# Changes to a nanobody against a DUF2249 domain-containing protein

The target is a DUF2249 domain-containing protein from Ignavibacteriota.

Target sequence: MTFTAPEWVKENKTAFEYDAQLDLMKGIHPLNFVLSKMEELQSDEIFVLKTGFVPQPLIDKMNELGYQTFTEVVSTSLFHTYIKK

Starting nanobody, numbered sequentially along the chain: QVQLQESGGGLVQAGGSLTLSCAVSGLTLSSSDTGWFRQAPGKEREFVAAIFSRDGSTYYTDSVKGRFTISRDNAKNTVFLQMNSLKPEDTAVYYCAASSYAALNPVAFEWSVRYWGQGTQVTVSS

This is the structural model for those sequences.
């Protein structure tokens, strides 16, 4: 199994980063914030979501909406999900 | 590898009771948050109840509080949802869910769900 980040992860600039872990631990839903930022995002830009777990339901929602995603395992408790239009 | 198998669904009259079971393999309930979601026809899947691995605490969506009870048997690696005083509005496919992350609130649980069962139909007739 080959694991390789898509080229757009390296080629496109990051426009937004959001560390959602604190909000999630407080019981704050991150989805509306993420959706709002994705609407502002340019086609050659990246939104980076940071969490302490793989946020599969959010990934699934982003893919359903037509966005592209890639999730990097940074450590056992830190994951970066890259999202583009 | 990880499998969640629901059972216990069926047809029941309003006011009746059902117990749903979720047999879990490939992960250990003592270290994994688990819960139940449901999806009614034409609606998005919604959170129903969760039981957290850390302290066994439970959470329920408002519409089921006082009527539904989530529990688990760690030795049998099985999660249960006791549904009492059923209403037609409870009609849905019920899904067992599990997280690889030990959350302490329903929002963190919802967004950390990694595994779903196939669903079991519950139909409440008026």
């Amino acid at each position: 199994m080959t694991f390789t980040a898509p080229e757009w992860v390296k080629e496109n600039k990051t426009a937004f980063e959001y560390d959602a872990q604190l909000d999630l631990m407080k019981g704050i839903h991150p989805l509306n914030f993420v959706l709002s930022k994705m609407e502002e995002l340019q086609s050659d830009e990246i939104f980076v979501l940071k969490t302490g777990f793989v946020p599969q339901p959010l990934i699934d929602k982003m893919n359903e909406l037509g966005y592209q995603t890639f999730t990097e395992v940074v450590s056992t408790s830190l994951f970066h999900t890259y999202i583009k239009k | 590898q990880v499998q969640l198998q629901e059972s216990g669904g069926g047809l029941v009259q309003a006011g009746g009771s059902l117990t749903l079971s979720c047999a879990v393999s490939g992960l250990t309930l003592s270290s994994s948050d688990t819960g139940w979601f449901r999806q009614a026809p034409g609606k998005e899947r919604e959170f129903v109840a969760a039981i957290f691995s850390r302290d066994g605490s439970t959470y329920y969506t408002d519409s089921v509080k006082g009527r539904f009870t989530i529990s688990r048997d760690n030795a049998k690696n099985t999660v249960f949802l006791q549904m009492n005083s059923l209403k037609p509005e409870d009609t849905a496919v019920y899904y067992c869910a599990a997280s690889s992350y030990a959350a302490l609130n329903p929002v963190a649980f919802e967004w950390s769900v990694r595994y779903w069962g196939q669903g079991t139909q519950v139909t409440v007739s008026s």

Nothing here is measured: every structure and every effect on binding is a prediction.

## Mutant 1: p.Trp111Phe

p.Trp111Phe versus the parent, here the starting nanobody: weaker predicted binding. This CDR3 position stays aromatic but loses ring surface and a hydrogen-bond donor. Neither molecule is placed reliably on the target, so no particular contact can be blamed. The change is dropped.

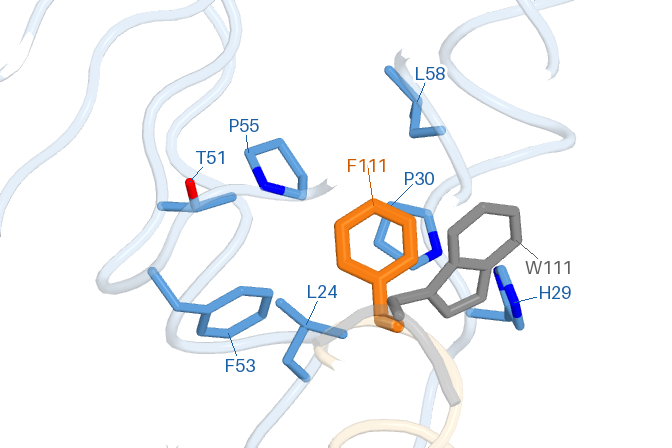
The p.Trp111Phe change, old side chain gray and new one orange, with target residues including Leu24, Pro30, Phe53 and Leu58 in blue. Each close-up shows one of several predicted models, with close polar atoms joined by dashes; the text goes by what most predictions agree on, which may be fewer bonds.

## Mutant 2: p.Tyr101Asn

With p.Tyr101Asn, predicted binding suffers. A short amide replaces a phenol in CDR3, keeping the ability to hydrogen-bond but giving up reach and a flat packing face. Either loss could matter, though the binding geometry is uncertain before and after. Tyr101 stays.

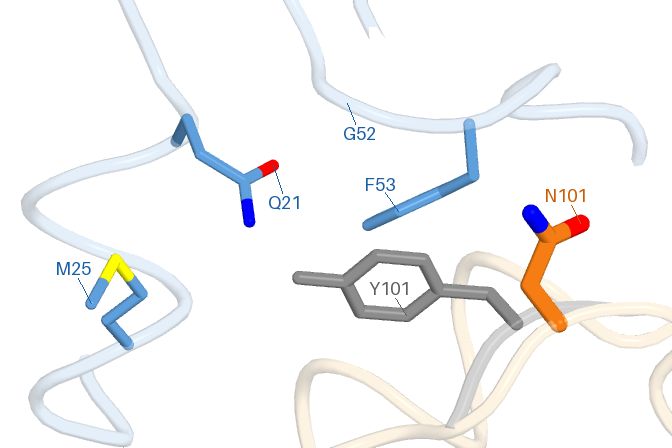
The p.Tyr101Asn change with target Gln21, Met25, Gly52 and Phe53.

## Mutant 3: p.Asn105Ser

If the binder undergoes p.Asn105Ser, its complex with the target is expected to form less readily. Serine is shorter than asparagine and offers this CDR3 site fewer hydrogen-bonding options. Without a dependable model of either complex, that explanation is tentative. Asn105 stays.

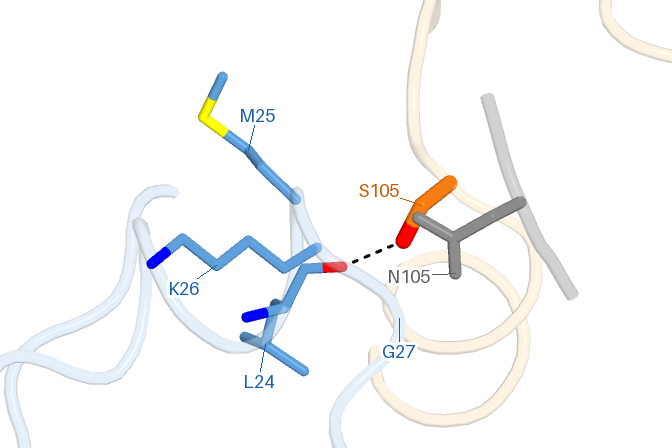
The p.Asn105Ser change with target Leu24, Met25, Lys26 and Gly27.

## Mutant 4: p.Asn105Ser + p.Val107Ser + p.Ala108Ile

The p.Asn105Ser + p.Val107Ser + p.Ala108Ile combination hurts predicted binding. CDR3 trades an amide and a hydrophobic branch for two small hydroxyls, and gains bulk at position 108. The interface remains unresolved. Although p.Asn105Ser is unfavorable alone, the effects of its companions cannot be separated here. The parent stands.

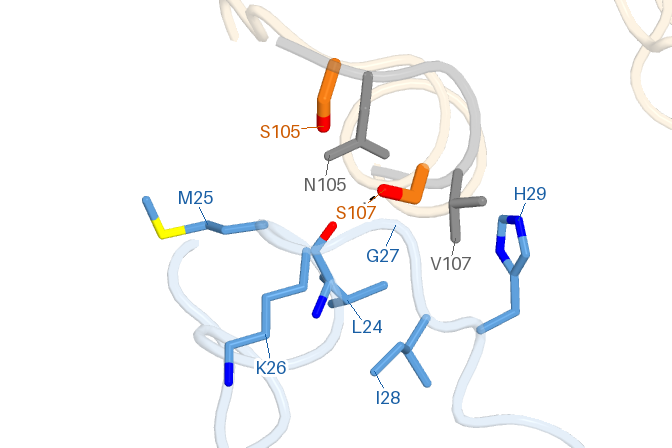
The p.Val107Ser and p.Asn105Ser changes with the target stretch from Leu24 to His29.

## Mutant 5: p.Tyr101Asn + p.Ser112Met + p.Val113Pro

p.Tyr101Asn + p.Ser112Met + p.Val113Pro versus the parent: weaker in the prediction. Besides repeating an unfavorable ring loss, this mutant gives CDR3 a long thioether and a proline, which restricts the backbone. There are no trustworthy contacts to apportion the loss, and all three changes are dropped.

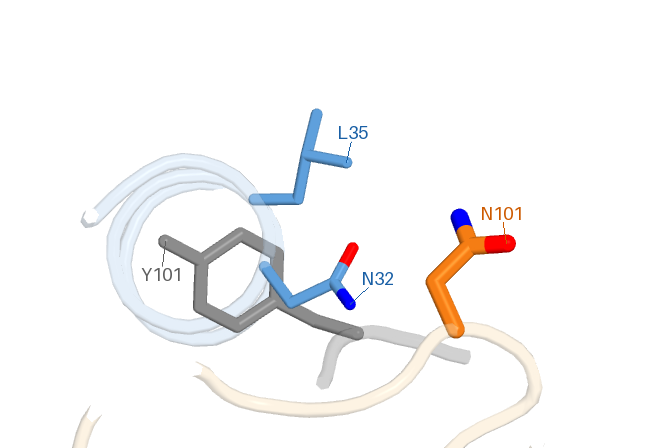
The p.Tyr101Asn change with target Asn32 and Leu35, the parent overlaid on the mutant's pose.

## Mutant 6: p.Ser112Thr

On p.Ser112Thr, computed binding suffers. Threonine keeps the hydroxyl but adds a methyl close to the CDR3 backbone. That branch might crowd its neighbors or bias the loop, but neither complex is defined well enough to tell. Ser112 stays.

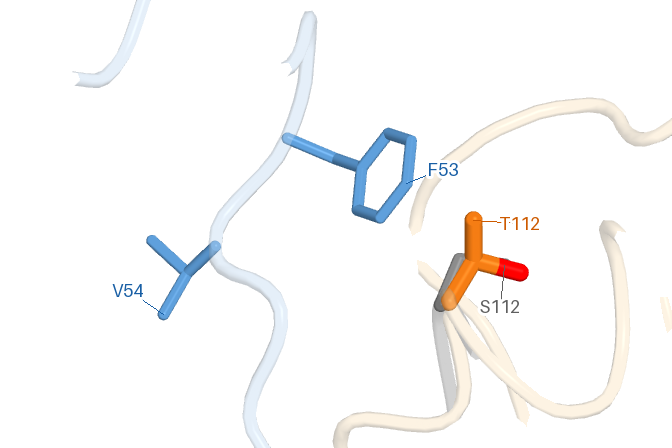
The p.Ser112Thr change with target Phe53 and Val54.

## Mutant 7: p.Val113Leu

If the binder takes p.Val113Leu, the complex is predicted to form less readily. This CDR3 side chain remains hydrophobic, but grows by a carbon and branches farther out. With both placements uncertain, contacts offer no explanation. The starting nanobody remains the parent.

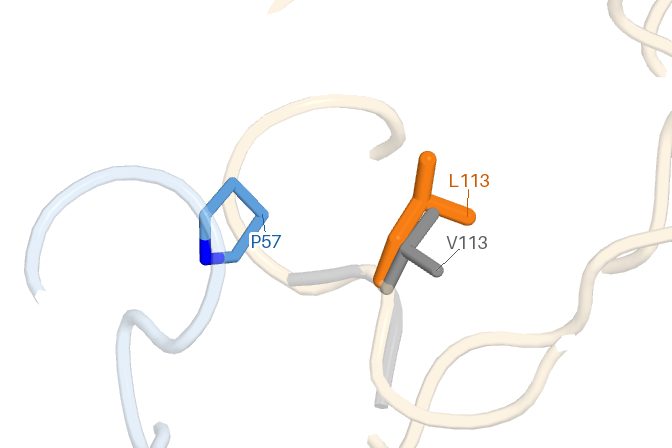
The p.Val113Leu change with target Pro57.

## Mutant 8: p.Asp55Gly

The p.Asp55Gly change helps predicted binding, and the nanobody now takes a well-defined position on the target. Yet Gly55, in CDR2, makes no consistent target contact. The benefit is therefore probably indirect: glycine removes a negative charge and permits backbone angles that may suit the loop better. This mutant becomes the parent.

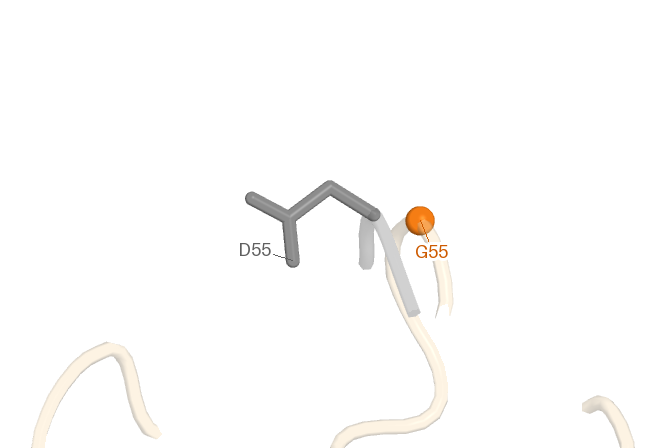
The p.Asp55Gly change, with no target residue near enough to draw.

## Mutant 9: p.Tyr101Gly + p.Asn105Met + p.Val107Leu

p.Tyr101Gly + p.Asn105Met + p.Val107Leu versus the new parent: far weaker predicted binding. In the parent's CDR3, Tyr101 hydrogen-bonds to target Gln21 and lies against target Met25 and Phe53. Binder Asn105 hydrogen-bonds to the backbone of target Leu24 and Met25, while binder Val107 rests on target Gly27 and His29.

The mutant has no reliable placement. Glycine removes the ring and methionine cannot reproduce the amide's hydrogen bonds, so several supports plausibly fail together. The set is dropped.

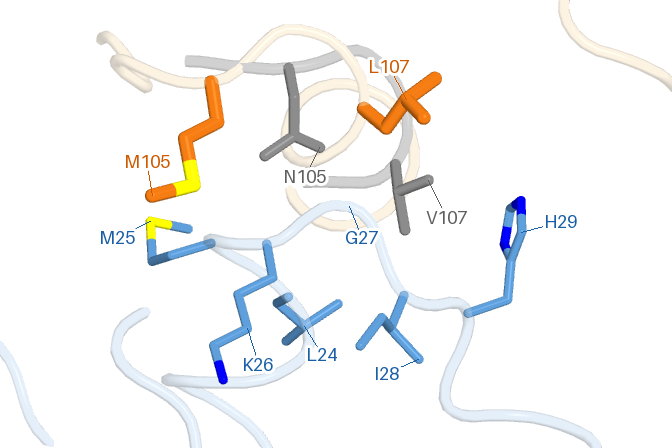
The p.Val107Leu and p.Asn105Met changes, overlaid on the parent's pose, with target Leu24 through His29.

## Mutant 10: p.Asn105Trp + p.Trp111Met + p.Ser112Leu

With p.Asn105Trp + p.Trp111Met + p.Ser112Leu, modelled binding suffers badly. The parent's Trp111 spreads across a hydrophobic patch of target Leu24, Pro30, Leu31, Phe53 and Leu58, and its Ser112 sits against target Phe53.

Flexible methionine is probably a poor substitute for that broad, rigid ring. Meanwhile, position 105 loses the amide that bonds to the target backbone, and position 112 grows bulkier. The mutant's interface is undefined, so no single cause can be picked out. The parent stands.

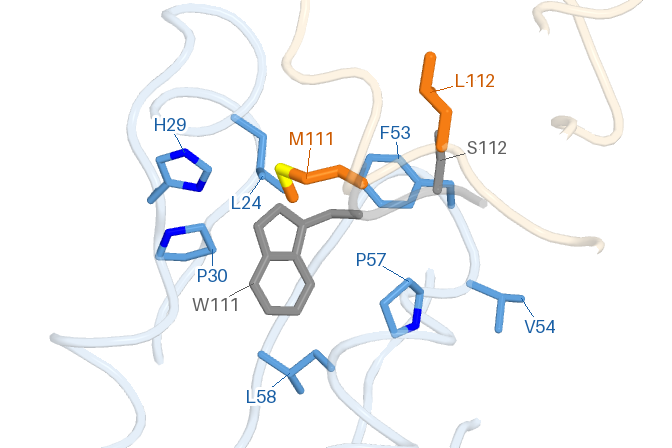
The p.Trp111Met and p.Ser112Leu changes, overlaid on the parent's pose, with target residues including Leu24, Pro30, Phe53 and Leu58.

## Mutant 11: p.Val107Ser + p.Ala108Leu + p.Glu110Leu

If the binder undergoes p.Val107Ser + p.Ala108Leu + p.Glu110Leu, the complex is expected to form much less readily. In the parent's CDR3, Ala108 only grazes target Leu24, Met25 and Phe53, and Glu110 brushes target His29 and Pro57.

Such light contacts might suggest room to grow, but this mutant has no settled binding geometry. The leucines may fit poorly, or serine may forfeit valine's nonpolar contact with target Gly27 and His29. None of the changes is kept.

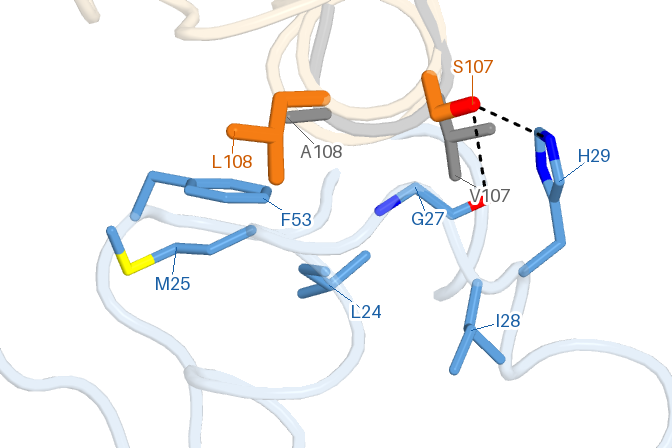
The p.Val107Ser and p.Ala108Leu changes with target residues including Leu24, Met25, His29 and Phe53.

## Mutant 12: p.Tyr101Phe + p.Asn105Trp + p.Val107Lys

The p.Tyr101Phe + p.Asn105Trp + p.Val107Lys combination greatly hurts predicted binding. Phenylalanine lacks the hydroxyl available for bonding to target Gln21, and tryptophan replaces the amide facing the target backbone. Lysine brings length and charge where compact valine meets target Gly27 and His29. Each is a plausible cost, but the mutant cannot be positioned with confidence. The parent is retained.

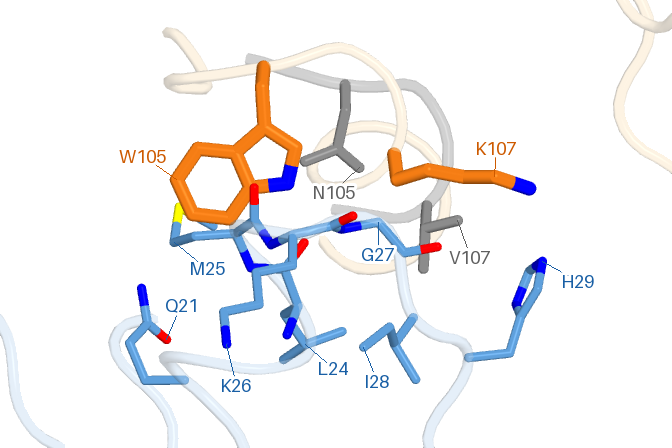
The p.Asn105Trp and p.Val107Lys changes, overlaid on the parent's pose, with target Gln21 and Leu24 through His29.

## Mutant 13: p.Ala108Ile

p.Ala108Ile versus the parent: far stronger predicted binding. Where alanine scarcely reaches target Leu24, Met25 and Phe53, isoleucine nestles against them, probably filling a gap and burying more hydrophobic surface. This mutant becomes the parent.

The same change appears in mutant 4, with two serine substitutions and without Gly55, so a losing combination can contain a change that is useful in another context. Likewise, mutant 11 does not establish that leucine at 108 is harmful by itself.

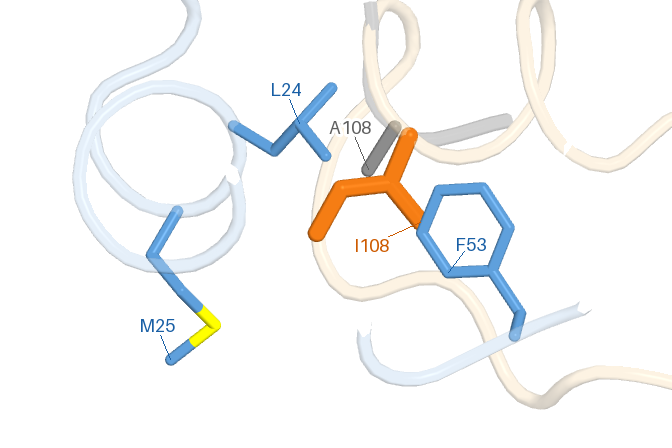
The p.Ala108Ile change with target Leu24, Met25 and Phe53.

## Mutant 14: p.Phe52Leu + p.Ser100Leu + p.Leu104Ile

With p.Phe52Leu + p.Ser100Leu + p.Leu104Ile, predicted binding improves. Binder position 104, in CDR3, leans on target Met25 as either leucine or isoleucine. Positions 52 in CDR2 and 100 in CDR3 have no lasting target contact before or after.

The contacts thus leave the gain unexplained. Better packing within the loops is possible, but no one change can take the credit. All three pass into the new parent.

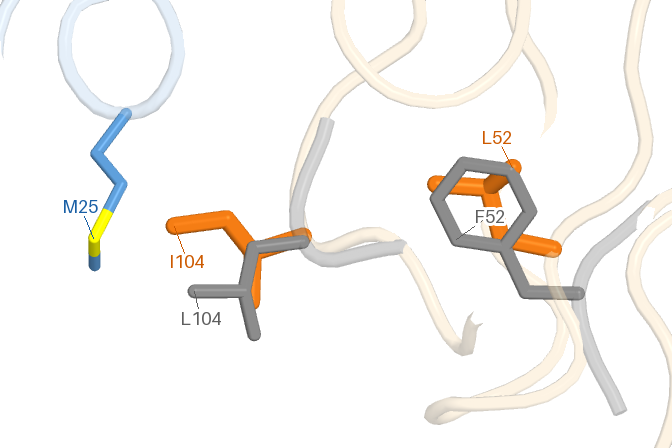
The p.Leu104Ile and p.Phe52Leu changes with target Met25.

## Mutant 15: p.Val107Ile + p.Ile108Phe + p.Glu110Phe

If the binder takes p.Val107Ile + p.Ile108Phe + p.Glu110Phe, the complex is predicted to form far less readily. The parent's Val107 already meets target Gly27 and His29, and its Ile108 fits against target Leu24, Met25 and Phe53. Enlarging both, while putting a ring in place of the lightly engaged Glu110, may overfill the interface. The mutant lacks a credible placement, so crowding remains an inference. The set is dropped.

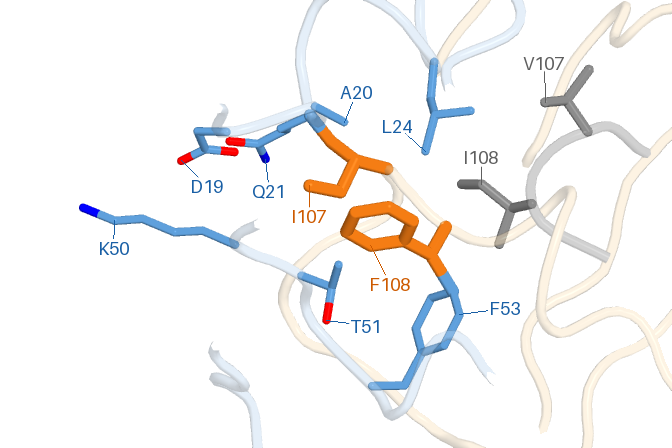
The p.Ile108Phe and p.Val107Ile changes with target residues including Gln21, Leu24, Lys50 and Phe53.

## Mutant 16: p.Tyr101Arg + p.Asn105Ala + p.Ser112Thr

The p.Tyr101Arg + p.Asn105Ala + p.Ser112Thr combination severely hurts computed binding. In this parent, Tyr101 bonds to target Gln21, and both Tyr101 and Ser112 lie against target Phe53. Arginine substitutes a flexible cation for the ring, and threonine repeats an earlier unfavorable change. Alanine has no polar side chain to offer the backbone of target Leu24 and Met25. These costs may add up, though the mutant's contacts are unresolved. The parent stands.

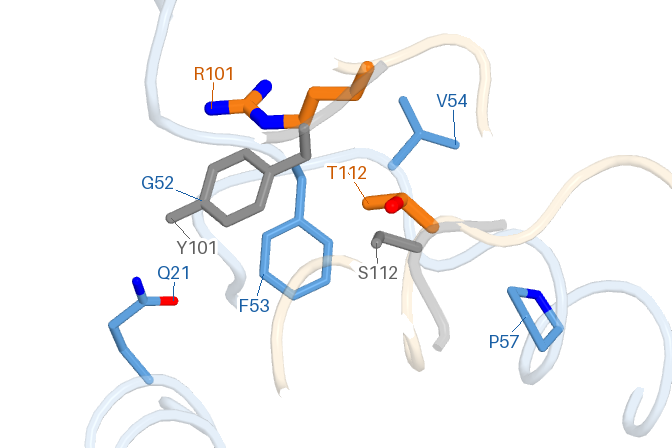
The p.Tyr101Arg and p.Ser112Thr changes with target residues including Gln21, Phe53 and Val54.

## The resulting design

The best design is mutant 14, which carries p.Phe52Leu + p.Asp55Gly + p.Ser100Leu + p.Leu104Ile + p.Ala108Ile. It is predicted to bind far better than the starting nanobody, through a confidently modelled interface.

Its sequence: QVQLQESGGGLVQAGGSLTLSCAVSGLTLSSSDTGWFRQAPGKEREFVAAILSRGGSTYYTDSVKGRFTISRDNAKNTVFLQMNSLKPEDTAVYYCAASLYAAINPVIFEWSVRYWGQGTQVTVSS

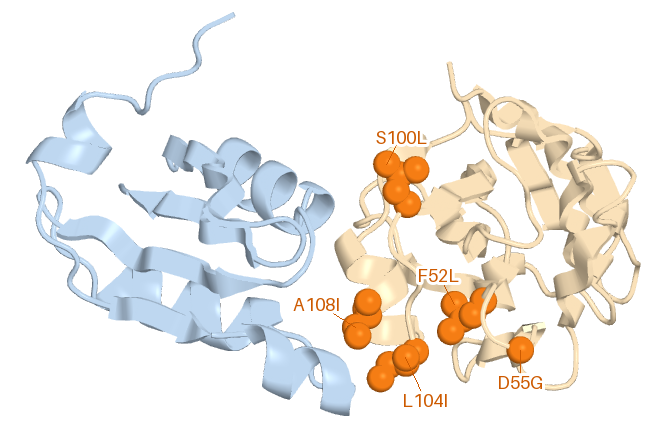
The whole complex, target pale blue and binder pale orange, with side chains that differ from the start as orange spheres.

## What this target wants from a binder

The predictions favor a CDR3 that covers the target's hydrophobic surface with closely fitted side chains. Isoleucine at binder position 108, against target Leu24, Met25 and Phe53, gives the clearest isolated gain. Position 111 favors tryptophan, which in the best design spans target Leu24, Pro30, Leu31, Phe53, Pro57 and Leu58 and hydrogen-bonds to target His29. Around these, the binder sets aliphatic Ile104 on target Met25, compact Val107 on target Gly27 and His29, and small Ser112 on target Phe53.

The models also favor keeping specific polar partners: binder Tyr101 for target Gln21, with its ring against target Phe53, and binder Asn105 for the backbone of target Leu24 and Met25. The binder's framework Glu44 forms a salt bridge with target Lys61, though no mutant tests its value. Away from the contacts, glycine is preferred to aspartate at binder position 55.

The predictions argue against shrinking the binder's rings at 101 and 111, replacing the amide at 105, or enlarging 112 or 113. They also disfavor adding bulk at 107, 108 and 110 together, which suggests that extra hydrophobic surface helps only where its shape fits the target.